# Substitutions in a minibinder against a Flavobacteriaceae endonuclease

The binder covers a patch of β-strand surface on an endonuclease from Flavobacteriaceae, along with parts of the neighboring helices and loops. Aliphatic and aromatic side chains share this patch with polar and charged ones.

Target sequence: MKKSHVYFMTNKNNTVIYIGVTANLLKRVYEHKTKKYKSAFTSKYNCDKLVYFEEYSDITQAITREKQLKAGNRKKRKV

Starting binder, a helical protein of 94 residues: SVEKEFIKALKIAGKVYRLLGSGDKKELSELLIEAINILFSIRKKSKEFRDDAESVLLILFNFLDNYEDIYKKFSKKFRKRLEKVKEEIKKKNQ

All structures and binding outcomes described here are computed, and none is measured.

At the start, the binder meets the target with helices 1 and 3. Each design is made from the best one so far, called the template, and is compared with it.

## p.Ala13Ser

Binder Ala13, in helix 1, rests against target Val79. With serine in its place, the design outperforms the starting binder in silico and becomes the template. Ser13 has no consistent partner on the target in this model, so the contacts do not explain the gain.

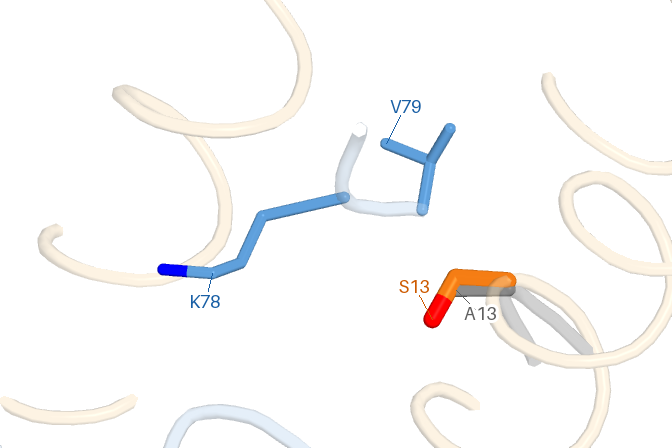
The p.Ala13Ser site, with the old side chain in gray, the new one in orange, and target Lys78 and Val79 in blue. Only one of the repeated predictions is pictured each time, with dashes for its possible hydrogen bonds; a bond that most other predictions lack is treated as absent in the text.

## p.Ser13Pro/p.Asp51Pro

Prolines replace binder Ser13, which lacks a steady contact, and Asp51, which lies against target Lys49 from helix 3. The calculation strongly disfavors the pair, and no reliable binding arrangement emerges. Proline cannot donate a backbone hydrogen bond, so either substitution may disrupt its helix.

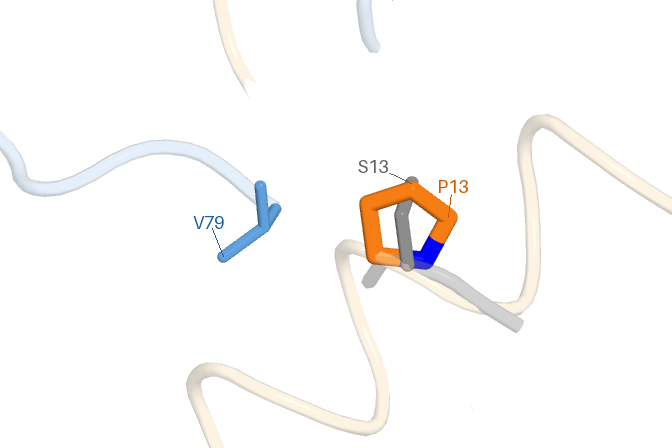
The p.Ser13Pro substitution laid onto the template's pose, near target Val79.

## p.Lys11Tyr/p.Tyr17Glu

In helix 1, binder Lys11 contacts target Phe53, while binder Tyr17 only grazes target Tyr52, Lys78 and Val79. Changing both gives a predicted gain, and both substitutions are carried forward.

Tyr11 stays on target Phe53, and Glu17 just brushes target Tyr52. Elsewhere, binder Glu3 gains a hydrogen bond to target Tyr30, and the backbone of binder Glu48 gains one to target Lys33, although binder Asp51 and Ser55 lose contacts. Aromatic pairing at position 11 may help, but neither substitution is tested alone.

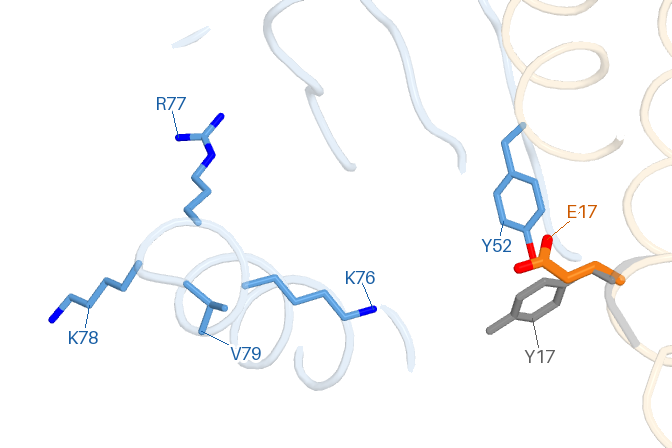
The p.Tyr17Glu site with target Tyr52 and Lys76 through Val79.

## p.Asp52Glu

Binder Asp52, in helix 3, forms a salt bridge with target Lys33, leans on Lys49 and hydrogen-bonds to the Leu50 backbone. Lengthening it to glutamate is expected to hurt, and the template stands.

Glu52 keeps both lysine contacts but loses the backbone bond. Helix 1 also trades contacts: binder Glu3 leaves target Leu26 and Tyr30, and binder Glu17 nears the like-charged target Glu54. The lost hydrogen bonds, with none to replace them, may account for the cost.

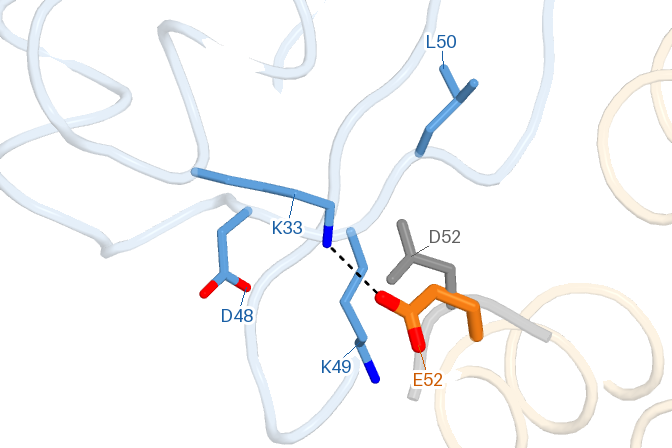
The p.Asp52Glu site with target Lys33, Asp48, Lys49 and Leu50.

## p.Glu3Phe/p.Ser55Asp

Binder Glu3, in helix 1, touches target Leu26 and hydrogen-bonds to Tyr30. Binder Ser55, in helix 3, hydrogen-bonds to target Asn14 and Lys49. By the model, the double substitution is far less likely to bind, and its placement is uncertain. Phenylalanine cannot keep the bond to target Tyr30, and aspartate lacks serine's donor hydroxyl, so either could be responsible.

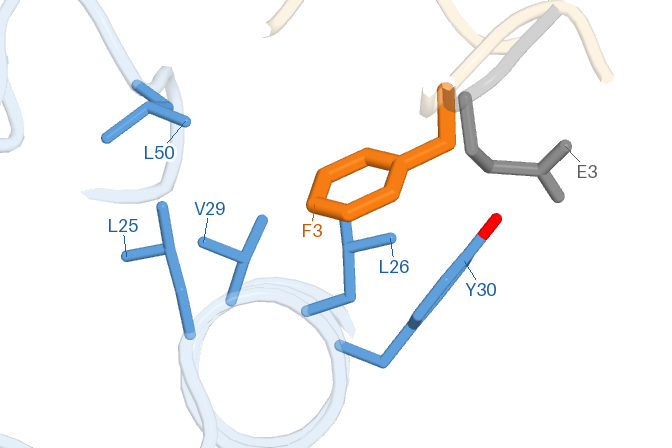
The p.Glu3Phe substitution laid onto the template's pose, near target Leu26, Val29 and Tyr30.

## p.Leu58Asn

Binder Leu58, in helix 3, makes only glancing contact with target Asn14. Asparagine here brings a large predicted loss, with no dependable model of the complex. So light a contact does not explain this. Leucine may instead support the binder's own fold, since it favors helices and hydrophobic packing more than asparagine does.

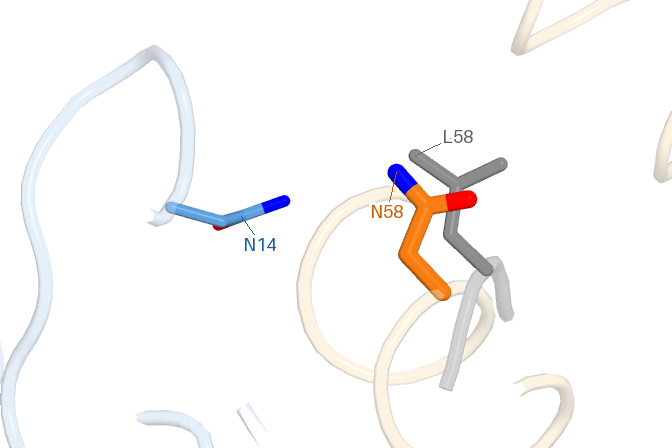
The p.Leu58Asn site beside target Asn14.

## p.Asp52Trp

Tryptophan replaces binder Asp52, the partner of target Lys33, Lys49 and the Leu50 backbone. The design falls far below the template in silico and cannot be placed with confidence. A bulky, neutral ring cannot form the salt bridge and probably crowds this polar site.

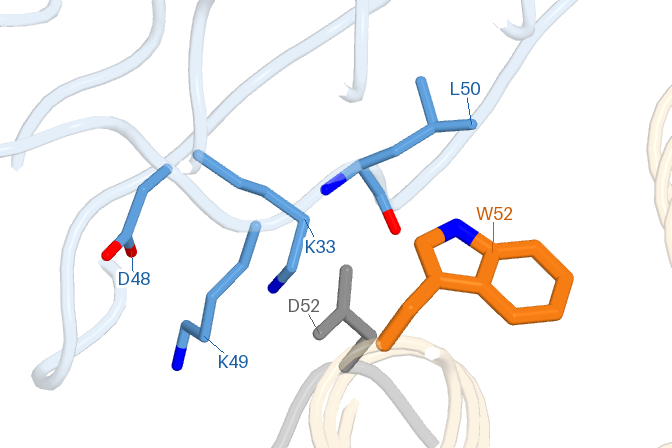
The p.Asp52Trp site with target Lys33, Lys49 and Leu50.

## p.Asp52Pro

Proline replaces the same binder aspartate, which bridges to target Lys33 and bonds to the Leu50 backbone. This substitution is heavily disfavored by the calculation, leaving the bound geometry unresolved. It removes the carboxylate and may also bend helix 3.

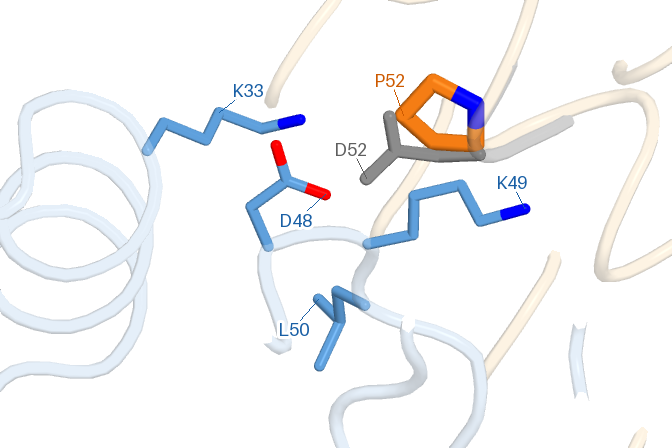
The p.Asp52Pro substitution laid onto the template's pose, near target Lys33, Lys49 and Leu50.

## p.Ile38Leu/p.Ser55Lys

Binder Ile38, in helix 2, has no regular target contact, whereas binder Ser55 hydrogen-bonds to target Asn14 and Lys49. Together the substitutions are expected to hurt badly, and no trustworthy complex results. A long, positive side chain beside target Lys49 is a plausible cause, though an effect of Leu38 on the binder's fold cannot be excluded.

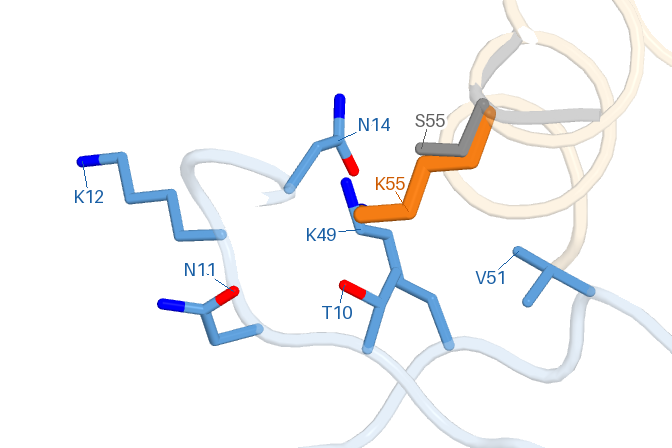
The p.Ser55Lys substitution laid onto the template's pose, near target Asn14, Lys49 and Val51.

## p.Glu48Lys

Binder Glu48, in helix 3, lies against target Tyr30 and hydrogen-bonds to it, while its backbone bonds to target Lys33. With the charge reversed, the design underperforms in silico. Lys48 keeps only the backbone bond, and binder Glu3 and Phe49 also lose touch with target Tyr30. The loss probably reflects this cluster coming apart.

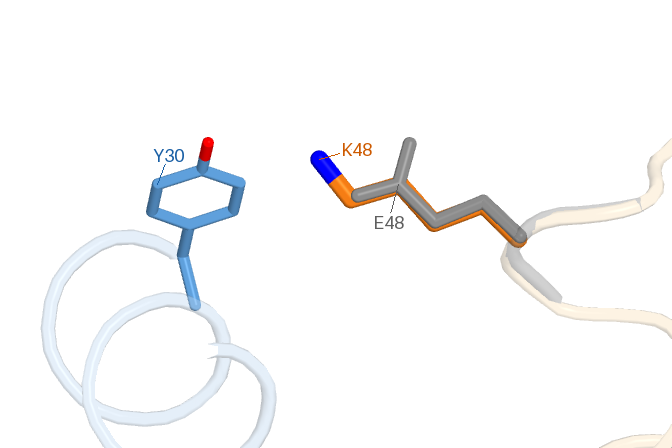
The p.Glu48Lys site beside target Tyr30.

## p.Ile7Lys/p.Asp52Gln

Binder Ile7, in helix 1, sits against target Leu26 and Phe53, and binder Asp52 engages target Lys33, Lys49 and Leu50. The model rates the design much less likely to bind and settles on no clear arrangement. Lysine brings charge to a hydrophobic patch and glutamine removes it from a salt bridge, so both may contribute.

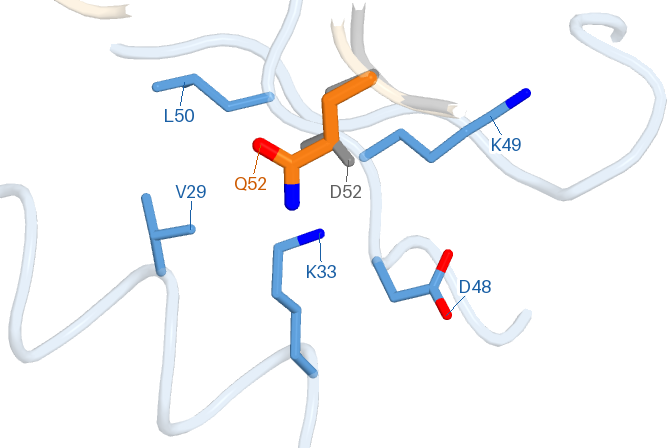
The p.Asp52Gln substitution laid onto the template's pose, near target Val29, Lys33, Lys49 and Leu50.

## p.Asp52Glu/p.Val56Ser

Binder Asp52 holds target Lys33, Lys49 and the Leu50 backbone, and one helical turn along, binder Val56 touches target Val51. The calculation favors this pair of substitutions, and the design becomes the template.

The binder shifts on the target. Glu52 keeps the lysine contacts without the Leu50 bond, while Ser56 hydrogen-bonds to the backbone of target Val51. Binder Tyr11 reaches target Glu55, binder Glu17 settles on target Tyr52 near Glu54, and binder Glu3 loses its contacts. Because p.Asp52Glu alone is a predicted loss on the same template, serine makes the difference here, perhaps by restoring a bond to the strand backbone. Its effect alongside Asp52 is untested.

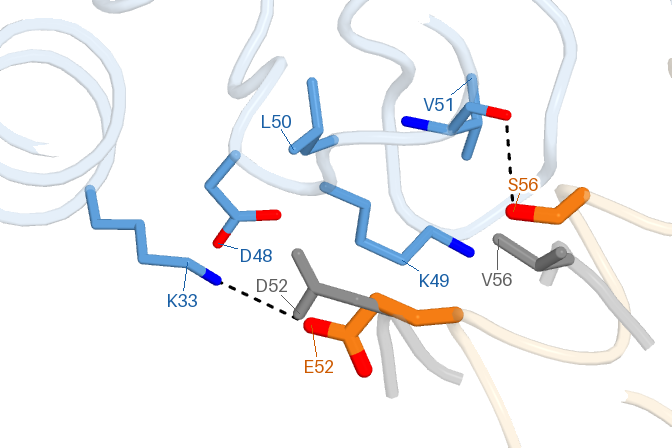
The p.Asp52Glu/p.Val56Ser sites with target Lys33, Lys49, Leu50 and Val51.

## p.Ser56Arg/p.Leu58Gly

Binder Ser56 bonds to the backbone of target Val51, and binder Leu58 now contacts target Asn14 and Val79. Replacing both produces a large predicted loss and no credible placement. Arginine may be too large to fit against the strand, and glycine may loosen helix 3.

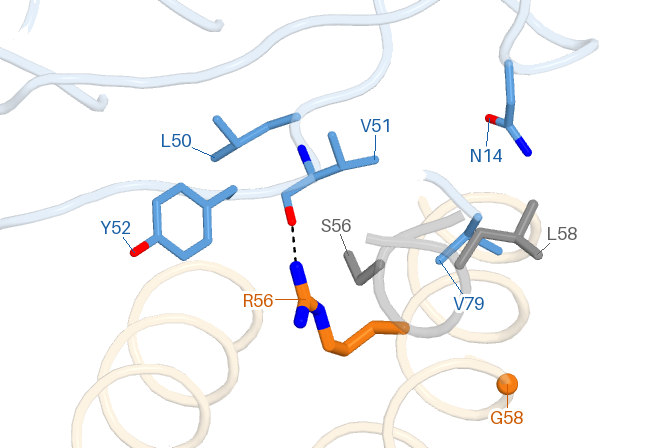
The p.Ser56Arg/p.Leu58Gly sites with target Asn14, Val51 and Val79.

## p.Leu58Phe/p.Ile59Ser

Binder Leu58 touches target Asn14 and Val79, and its helix 3 neighbor Ile59 covers target Val51, Tyr52 and Val79. In silico, the design underperforms by a wide margin. Phe58 retains only target Val79, which Ser59 hardly reaches. Lost hydrophobic packing is a likely reason, although the two substitutions are not separated.

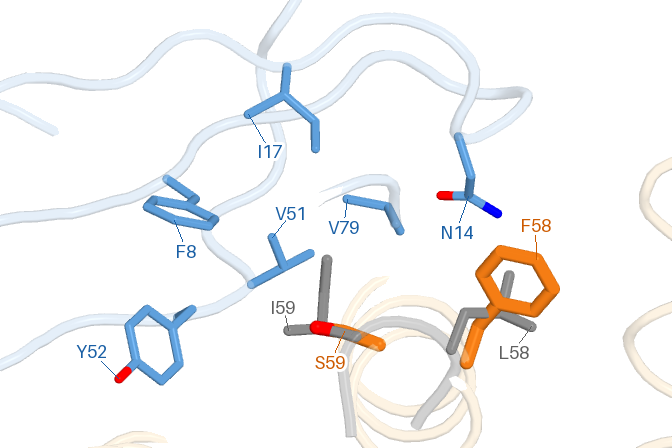
The p.Leu58Phe/p.Ile59Ser sites with target Asn14, Val51, Tyr52 and Val79.

## p.Ile59Leu

Binder Ile59, lying on target Val51, Tyr52 and Val79, is exchanged for its isomer. Leucine is expected to help and joins the template. It keeps target Tyr52 and Val79 and reaches Phe8 in place of Val51, while binder Leu58 lets go of target Val79. Branching farther from the backbone seems to suit this hydrophobic patch.

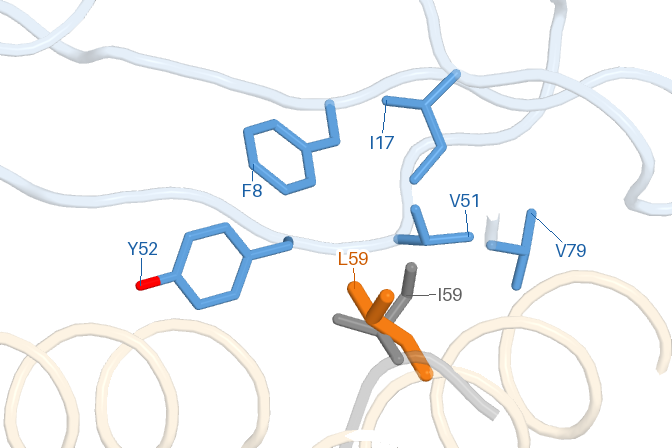
The p.Ile59Leu site with target Phe8, Ile17, Val51, Tyr52 and Val79.

## p.Arg18Met

Binder Arg18, in helix 1, lies along target Glu54 and Tyr56 and hydrogen-bonds to the Glu55 backbone. Methionine makes binding far less likely by the model, which finds no convincing complex. It offers neither a positive charge nor a side-chain donor, and this acidic stretch of strand probably rewards both.

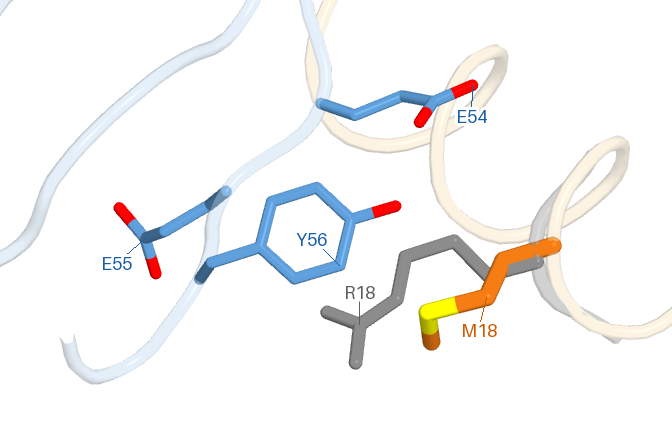
The p.Arg18Met substitution laid onto the template's pose, near target Glu54, Glu55 and Tyr56.

## p.Ser13Gly/p.Glu52Asn

In this template, binder Ser13 rests on target Tyr52, and binder Glu52 pairs with target Lys33 and touches Lys49. The combination is disfavored by the calculation.

Gly13 scarcely meets target Tyr52, and binder Leu59 slips from target Phe8 and Tyr52 onto Val51. Asn52 recovers the bond to the target Leu50 backbone but has no salt bridge. That bond apparently does not offset the lost charge and packing.

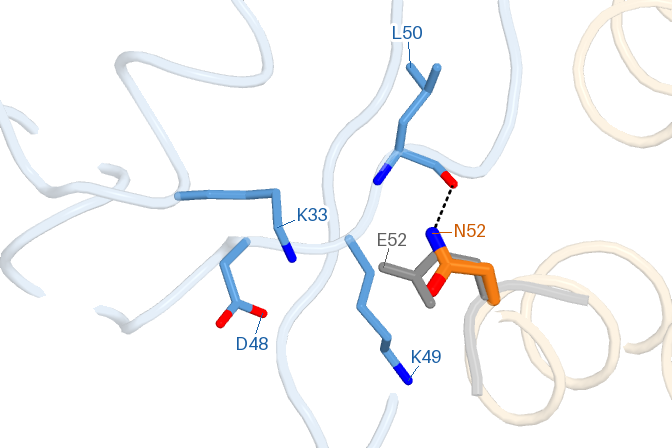
The p.Glu52Asn site with target Lys33, Lys49 and Leu50.

## p.Tyr11Asp/p.Gly14His

Binder Tyr11 contacts target Phe53 and Glu55, while binder Gly14, also in helix 1, skims target Tyr52, Phe53 and Glu54. The predicted loss is large, and the binder's position becomes uncertain. Aspartate removes a ring and may repel the target's glutamates, while histidine may not fit where glycine does.

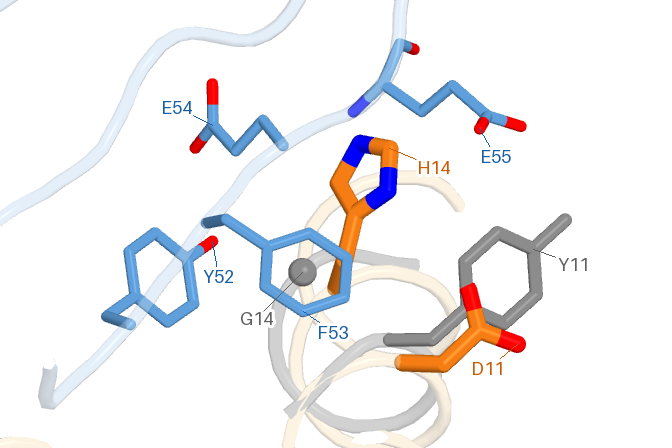
The p.Tyr11Asp/p.Gly14His sites with target Tyr52 through Glu55.

## p.Ile7Thr

Binder Ile7 spans target Leu26 and Phe53. Threonine underperforms it in silico and is not kept. Thr7 still touches target Phe53 but no longer Leu26, suggesting that a larger, nonpolar side chain is needed to reach both.

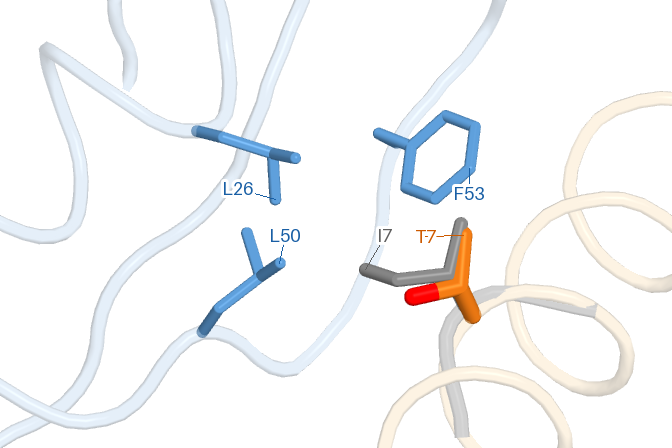
The p.Ile7Thr site with target Leu26, Leu50 and Phe53.

## p.Lys11Tyr/p.Ala13Ser/p.Tyr17Glu/p.Asp52Glu/p.Val56Ser/p.Ile59Leu

The best design overall carries these six substitutions. It far outperforms the starting binder in silico, and its interface is predicted with confidence.

Final sequence: SVEKEFIKALYISGKVERLLGSGDKKELSELLIEAINILFSIRKKSKEFRDEAESSLLLLFNFLDNYEDIYKKFSKKFRKRLEKVKEEIKKKNQ

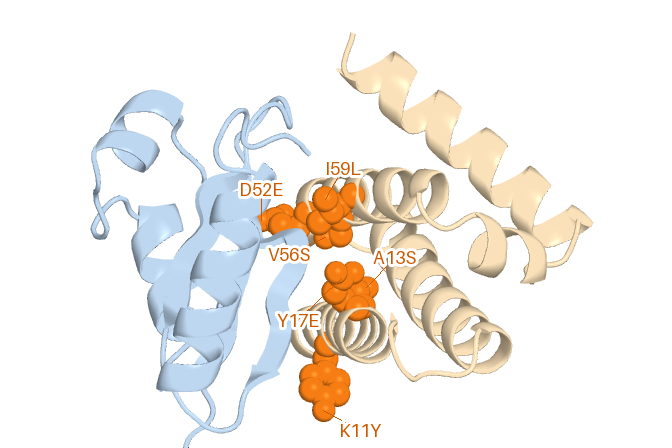
The whole final complex, with the target in pale blue, the binder in pale orange, and side chains that differ from the start as orange spheres.

## What the target wants from a binder

The predictions favor a hydrophobic center. Binder Phe6, Ile7, Leu10 and Tyr11 together cover target Leu26, Leu50, Val51 and Phe53, and leucine at binder position 59 fits against target Phe8, Tyr52 and Val79.

Around that center, they favor matched charges and small hydrogen-bonding side chains. An acid at binder position 52 pairs with target Lys33, binder Arg18 lies along target Glu54 to Tyr56, and binder Glu17 bridges to target Arg65 in the final model. Binder Ser55 bonds to target Asn14 and Lys49, and binder Ser56, alongside Glu52, bonds to the target Val51 backbone. Binder Glu48 and Leu58 are also worth keeping.

The calculations argue against prolines in the contacting helices, polar replacements at binder positions 7, 58 and 59, loss of charge at 18 or 52, and bulky residues at 14, 55 or 56. Several of these cautions rest on paired substitutions, so they are less certain for any single position.